User: What is the target, and where does the minibinder sit? These are the starting sequences.

Target: MSFSEVLKETVGKVDGAVSAMIISSDGMPVEEYASEKLINLEDLSAEASAMIKDIGNAAETLGLGEAREFSIISDKCGIIMRKINKDYYFALIIKPEGNYGKGRFVLKTTIPKIEKEF

Binder: SEEKFEKELKKYKKDFFEYLFKFRDLKKLNKEQKEILKKFKETAKKYLDNPEKYKKYHPGIESYMEKAIEVIDELLKKQ

Folding the sequences together gives this model.
Amino acid sequence: MSFSEVLKETVGKVDGAVSAMIISSDGMPVEEYASEKLINLEDLSAEASAMIKDIGNAAETLGLGEAREFSIISDKCGIIMRKINKDYYFALIIKPEGNYGKGRFVLKTTIPKIEKEF
Amino acid sequence: SEEKFEKELKKYKKDFFEYLFKFRDLKKLNKEQKEILKKFKETAKKYLDNPEKYKKYHPGIESYMEKAIEVIDELLKKQ
Repeated sequence: MSFSEVLKETVGKVDGAVSAMIISSDGMPVEEYASEKLINLEDLSAEASAMIKDIGNAAETLGLGEAREFSIISDKCGIIMRKINKDYYFALIIKPEGNYGKGRFVLKTTIPKIEKEF
Repeated sequence: SEEKFEKELKKYKKDFFEYLFKFRDLKKLNKEQKEILKKFKETAKKYLDNPEKYKKYHPGIESYMEKAIEVIDELLKKQ
């Protein structure tokens, strides 16, 4: 299954999800899908590397081990970021009224199925 | 022209990522590989010389090209 197919399928499974992307740990976009654009995905990708680094450092400082997931829940949307592997992150963008719990569940169950293909 | 721009940008992104993926885990880059990265950096700089011109067609281009340069610089610095 291609990145493009995974992104589109994931957006379709989650009420209120509007876009998704695969982001490299360097902050470069790998693949994008949007049924609706609430935010600029290239802007998100560019910001992501700093967030991932800072969260990873915090997890290490606190003795938590590997940081796997974080989210930004804001007035305009929710963004769920989940680690695929050391190289890639999955980002899912959901409207304020969307189902964030389903979004987290779908990412948690989908990523183990695709992580070894990268 | 907007169409030509978007085609060129799409090709740039695809090509850059393919080279980035190949080069990011190498301990050392050879002369040819470094030159490839420098060419991508020079193209990125051209987009950034007049970002308002290109943001009209592709709003995220400044963010993309600034990050691309940062990534290239980090790779070249490790050498």

Advisor: The target is a bacterial Roadblock/LAMTOR2 domain-containing protein. Its site combines a hydrophobic stretch, M28, P29 and V30, with Y88 and the acidic D26, E42, D43 and D87. The binder meets it mainly through helices 1 and 4. All structures and binding outcomes here are computed, not measured.

User: What do binder edits F17Y, F21V and R24E do?

Advisor: In helix 1, F17 rests on target V30, F21 on Y88, and R24 forms salt bridges with D26 and D87. Predicted binding is far weaker. No reliable pose emerges; placing glutamate beside two aspartates may contribute. The starting design remains the baseline.

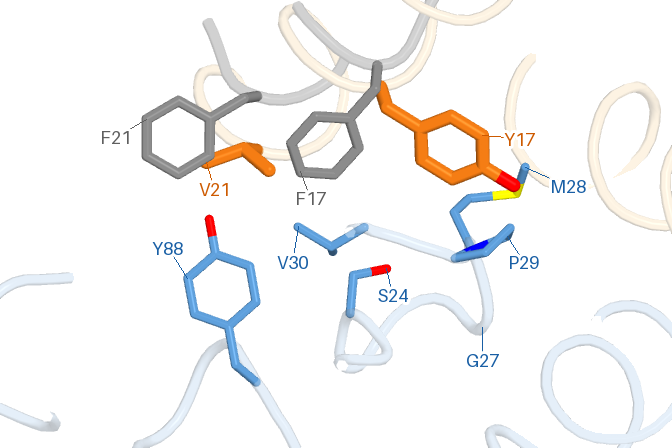
F17Y and F21V overlaid on the baseline pose near target V30 and Y88, with old side chains gray, new ones orange and target residues blue. These views use one predicted model apiece and draw its polar contacts as dashes; some don't hold up in repeat predictions, and the text doesn't count them.

User: What about K13R, L20H and Y64I?

Advisor: In helix 1, K13 pairs with target E42 and L20 grazes D26 and M28; Y64, in helix 4, covers target M28 and P29. Predicted affinity decreases sharply. The binder's placement is uncertain, possibly because the hydrophobic stretch is less well covered.

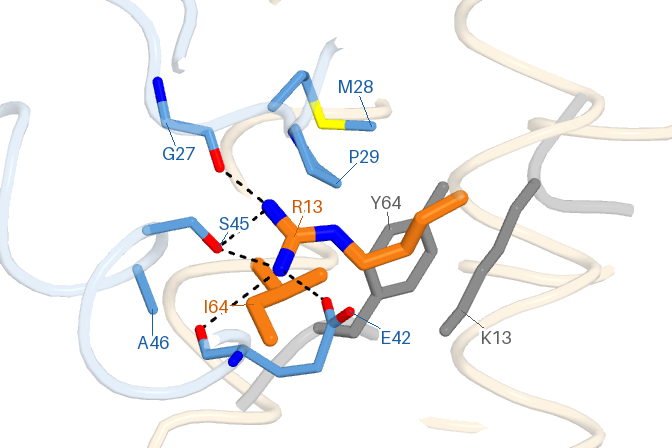
K13R and Y64I with target M28, P29 and E42.

User: And H58S alone?

Advisor: This loop histidine lies against target E42 and hydrogen-bonds to it. The design is predicted to bind more weakly. Serine hardly reaches E42 here, so the lost bond and packing probably explain it.

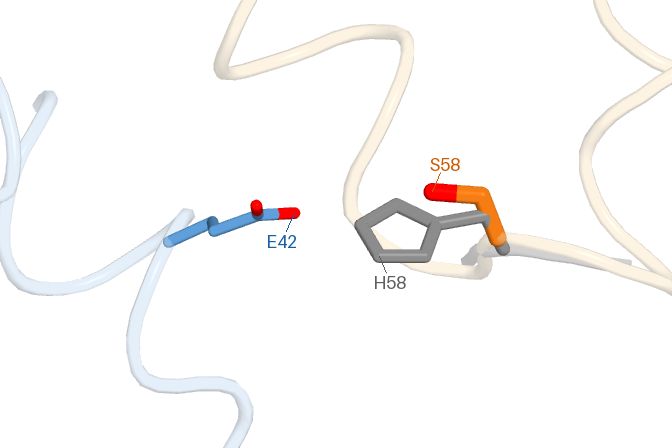
H58S beside target E42.

User: How does F21M fare?

Advisor: F21 leans on target Y88. The modelled interaction gets stronger, and this becomes the baseline. Methionine only brushes Y88, but binder F17 gains contact with target S24, and L20 with D26, while V71 loses packing on M28. A flexible side chain may let helix 1 settle better.

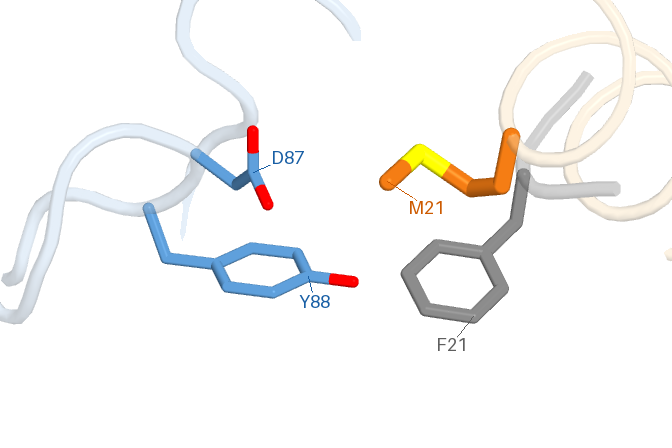
F21M with target D87 and Y88.

User: What happens with K13R, F17E and L20A?

Advisor: K13 pairs with target E42, F17 touches S24, M28, V30 and Y88, and L20 meets D26 and M28. Predicted affinity is much lower, with no dependable pose. A charge against hydrophobic surface and a shortened leucine are both plausible costs.

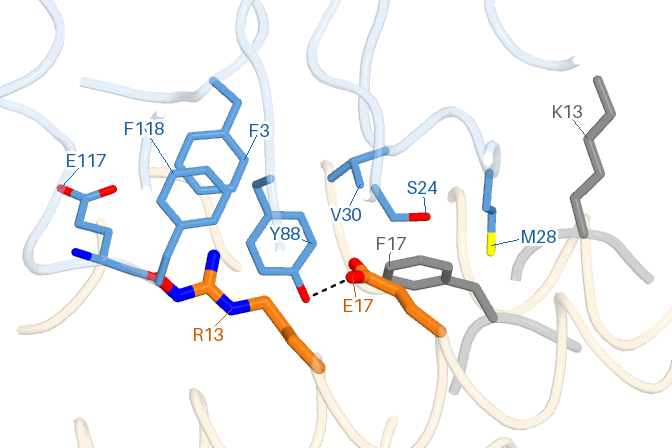
F17E and K13R with target M28, V30 and Y88.

User: And F17A, D25N and N30T?

Advisor: F17 has those same contacts. In the loop, D25 pairs with target K86, while N30 has no lasting partner. Predicted affinity increases, and all three edits join F21M in the baseline. A17 skims target P29 and V30, and N25 hydrogen-bonds to K86 and D87. Binder M21 gains packing on Y88 and F118, and K13 a salt bridge with E32, though L20, R24 and K67 lose some contacts. Less bulk and less negative charge near D87 may both help, but neither is isolated.

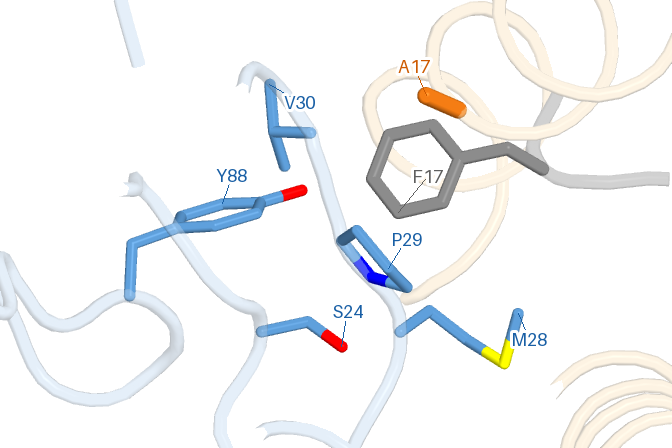
F17A with target P29, V30 and Y88.

User: What does R24N do?

Advisor: R24 forms a salt bridge with target D26 and lies along D87 and Y88. Predicted binding is weaker. Asparagine hydrogen-bonds to Y88, but the salt bridge goes, as do binder N25's bonds. This acidic corner seems to prefer a long, positive side chain.

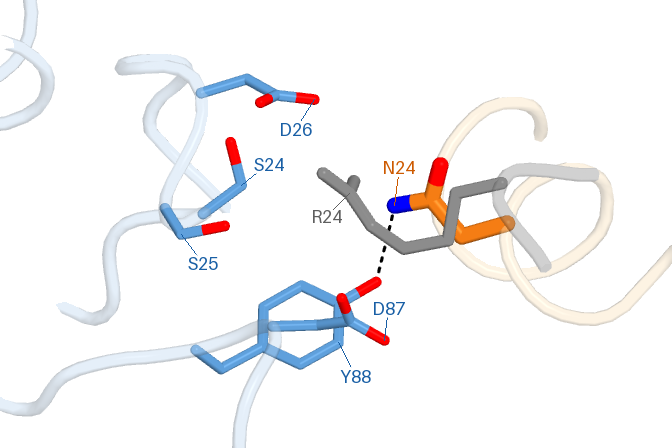
R24N with target D26, D87 and Y88.

User: How about Y64L, A68L and V71H?

Advisor: All three helix 4 residues touch target M28; Y64 also meets P29 and E42, and V71 meets D26. The modelled interaction gets much weaker. No trustworthy pose results, perhaps because the surface cradling M28 changes shape.

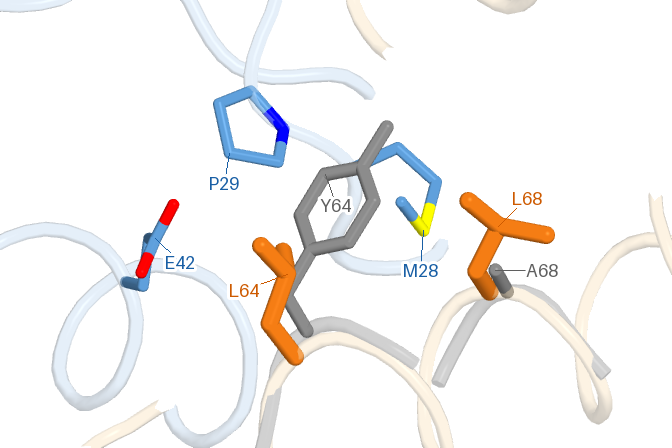
Y64L and A68L overlaid on the baseline pose near target M28, P29 and E42.

User: And N25H, P59H and K67R?

Advisor: N25 bonds to target K86 and D87, loop residue P59 grazes N40, and helix 4's K67 lies across G27, M28 and A46, bonding to S49. This design is predicted to bind far more weakly. H25 keeps only the D87 bond, and H59 still grazes N40. R67 stays on M28 but bonds to D26's backbone. Losing the S49 and K86 bonds may contribute.

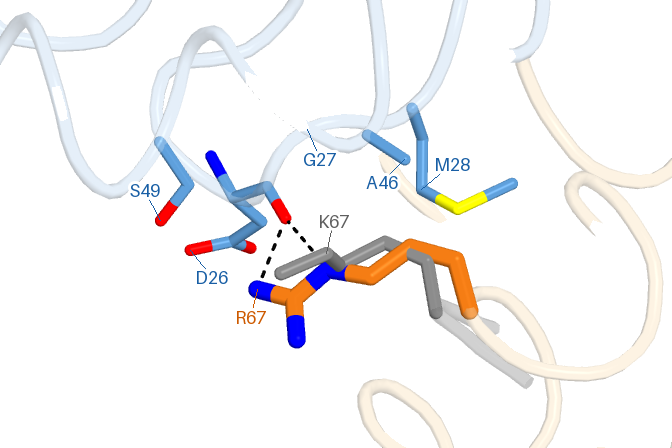
K67R with target D26, M28, A46 and S49.

User: What about S63I?

Advisor: S63, in helix 4, hydrogen-bonds to target D43. Predicted affinity is lower. Isoleucine makes only glancing contact with E42, D43 and A46, and its lack of a hydroxyl is probably part of the cost.

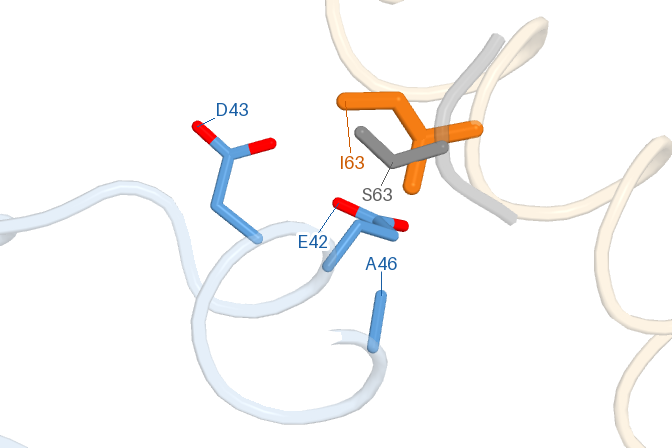
S63I with target E42, D43 and A46.

User: What comes of K13Y, S63A and K67Q?

Advisor: K13 pairs with target E32 and E42, S63 bonds to D43, and K67 to S49. Predicted binding is much weaker, and the pose is unresolved. Removing two positive charges and a hydroxyl likely suits this acidic site poorly.

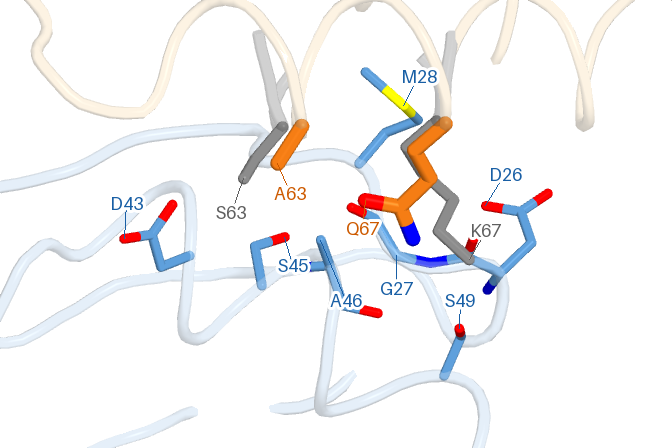
K67Q and S63A overlaid on the baseline pose near target D43, A46 and S49.

User: And D15E?

Advisor: D15, in helix 1, has no persistent target contact. Predicted affinity is essentially unchanged. Glutamate keeps the charge and finds no partner either, so the baseline retains D15.

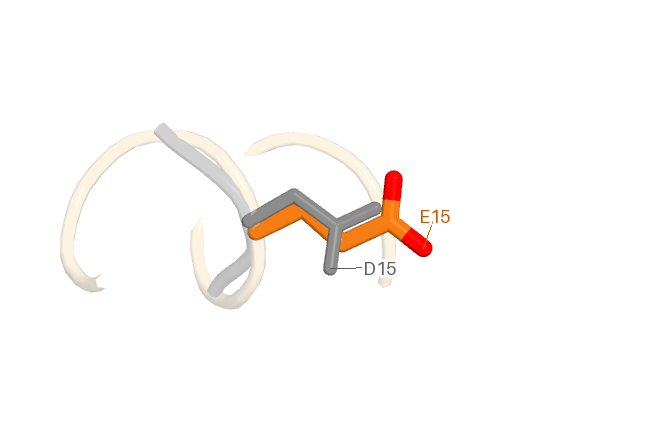
D15E, with no target residue near enough to draw.

User: How does H58Q fare?

Advisor: H58 rests against target E42 and bonds to it. The modelled interaction gets weaker. Glutamine scarcely contacts E42, and binder K13 loses its salt bridge with E32, again suggesting that a hold on E42 matters.

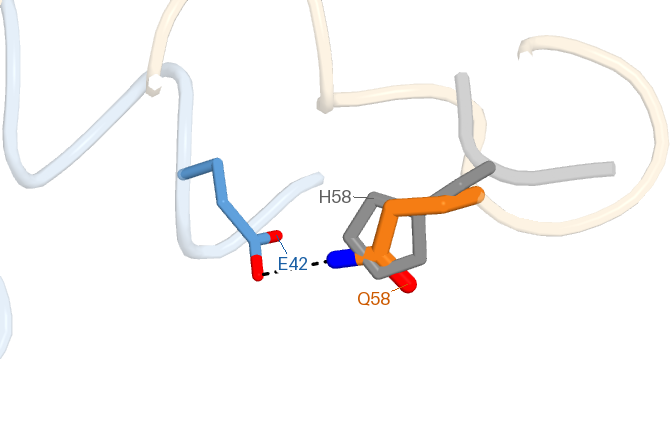
H58Q beside target E42.

User: What does Y64F do?

Advisor: Y64 covers target M28, P29 and E42. Predicted affinity decreases. Phenylalanine touches the same residues, so the contacts do not explain the hydroxyl's apparent value.

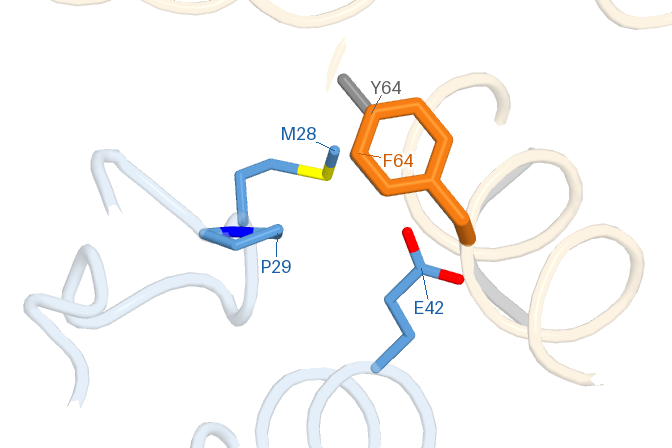
Y64F with target M28, P29 and E42.

User: And F16H?

Advisor: F16, in helix 1, sits against target M28. Predicted binding is far weaker. Histidine still meets M28, and binder M21 gains contact with target F3. The likely problem is a more polar ring against a hydrophobic methionine.

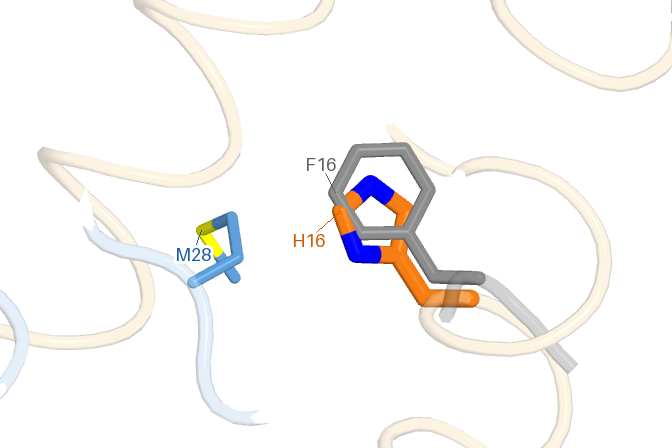
F16H beside target M28.

User: What about S63T?

Advisor: S63 touches and hydrogen-bonds to target D43. The design is predicted to bind more weakly. Threonine keeps that bond and adds contact with E42, so bonding alone cannot explain it. Since isoleucine also loses ground, branching near the backbone may suit this helix position poorly.

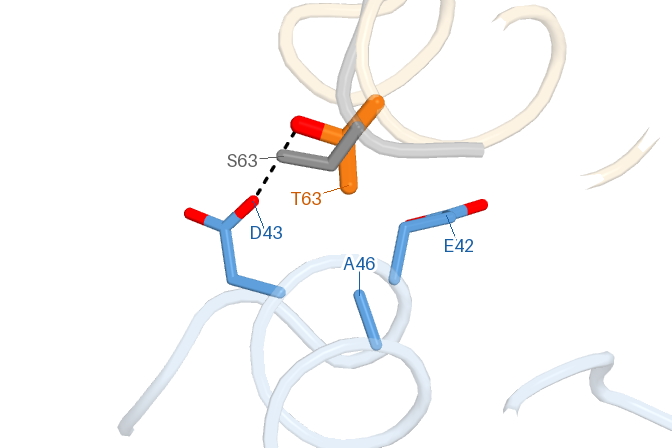
S63T with target E42, D43 and A46.

User: What happens with A17L, N25D and A68R?

Advisor: A17 skims target P29 and V30, N25 bonds to K86 and D87, and A68 touches M28. Predicted affinity is far lower, with no convincing pose. Arginine may crowd M28, leucine adds bulk, and aspartate restores negative charge near D87; their effects cannot be separated.

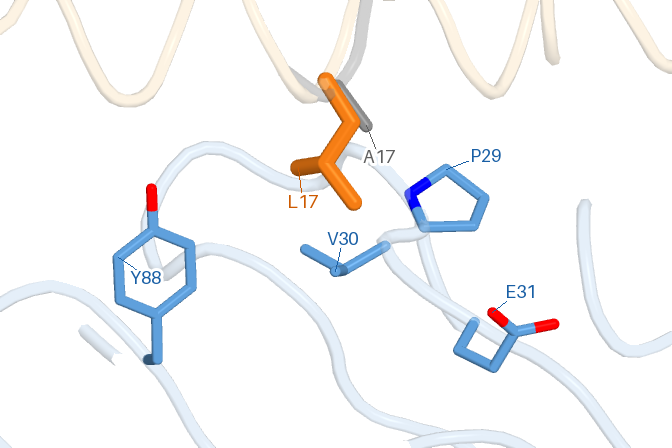
A17L overlaid on the baseline pose near target P29 and V30.

User: And M21A?

Advisor: M21 nestles against target Y88 and F118. The modelled interaction gets weaker. Although binder K67 gains a bond to target A46's backbone, alanine only brushes Y88 and seems too short to fill this spot.

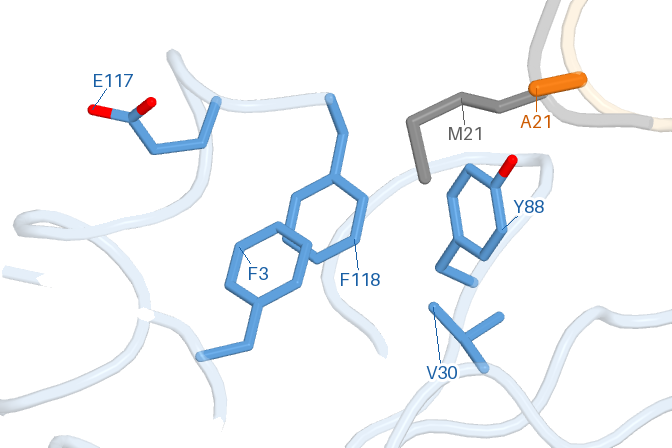
M21A with target Y88 and F118.

User: How about L9Y, F16L and H58S?

Advisor: L9, in helix 1, has no lasting target contact, F16 sits on target M28, and H58 bonds to E42. The design is predicted to bind more tightly and becomes the baseline. Y9 lies against E42, and both Y9 and S58 hydrogen-bond to it. L16 only grazes M28 but remains nonpolar, and binder R24 loses packing on Y88. H58S alone lowers predicted affinity on the starting design, so tyrosine may be taking over histidine's role, though no design isolates that.

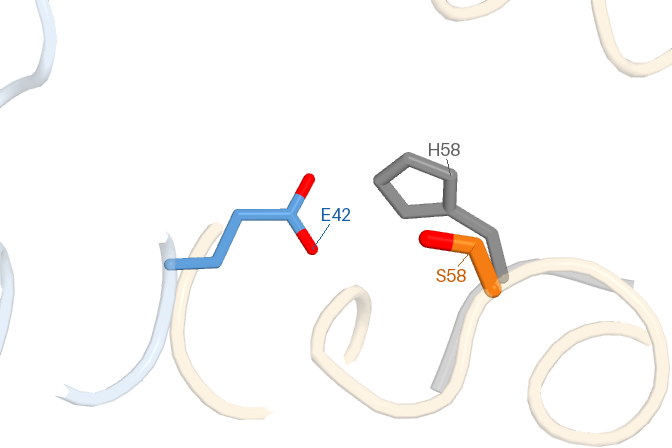
H58S next to target E42.

User: Which design is best overall?

Advisor: That last one, carrying L9Y, F16L, F17A, F21M, D25N, N30T and H58S. Its predicted binding is far stronger than the starting design's, and its interface is modelled with confidence.

Final binder: SEEKFEKEYKKYKKDLAEYLMKFRNLKKLTKEQKEILKKFKETAKKYLDNPEKYKKYSPGIESYMEKAIEVIDELLKKQ

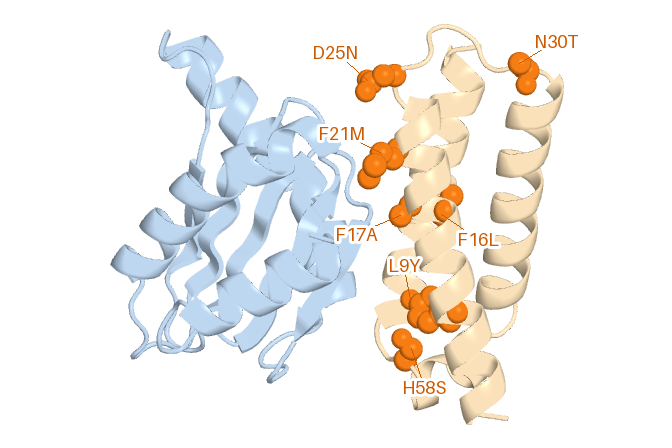
The final complex, with the target pale blue, the binder pale orange and side chains that differ from the start as orange spheres.

User: What does this target want from a binder?

Advisor: The predictions favor a largely nonpolar cradle around target M28, built from binder L20, Y64, A68, V71 and the stem of K67, whose tip bonds to target S49. Tyrosine is preferred to phenylalanine at binder position 64, and a nonpolar residue at 16. Flexible M21 suits target Y88 and F118, alongside a small residue at 17.

Around that core, they favor positive charges and hydrogen-bond donors facing the target's acids: binder K13 for E32 and E42, R24 for D26, N25 for D87, and unbranched S63 for D43. Target E42 also appears to want binder H58, or Y9 together with S58.

They disfavor histidine at binder position 16, alanine at 21, asparagine at 24 and branching at 63. With less certainty, because those edits come in groups, they also argue against acidic residues at 17, 24 or 25, bulk at 68, and replacing K67.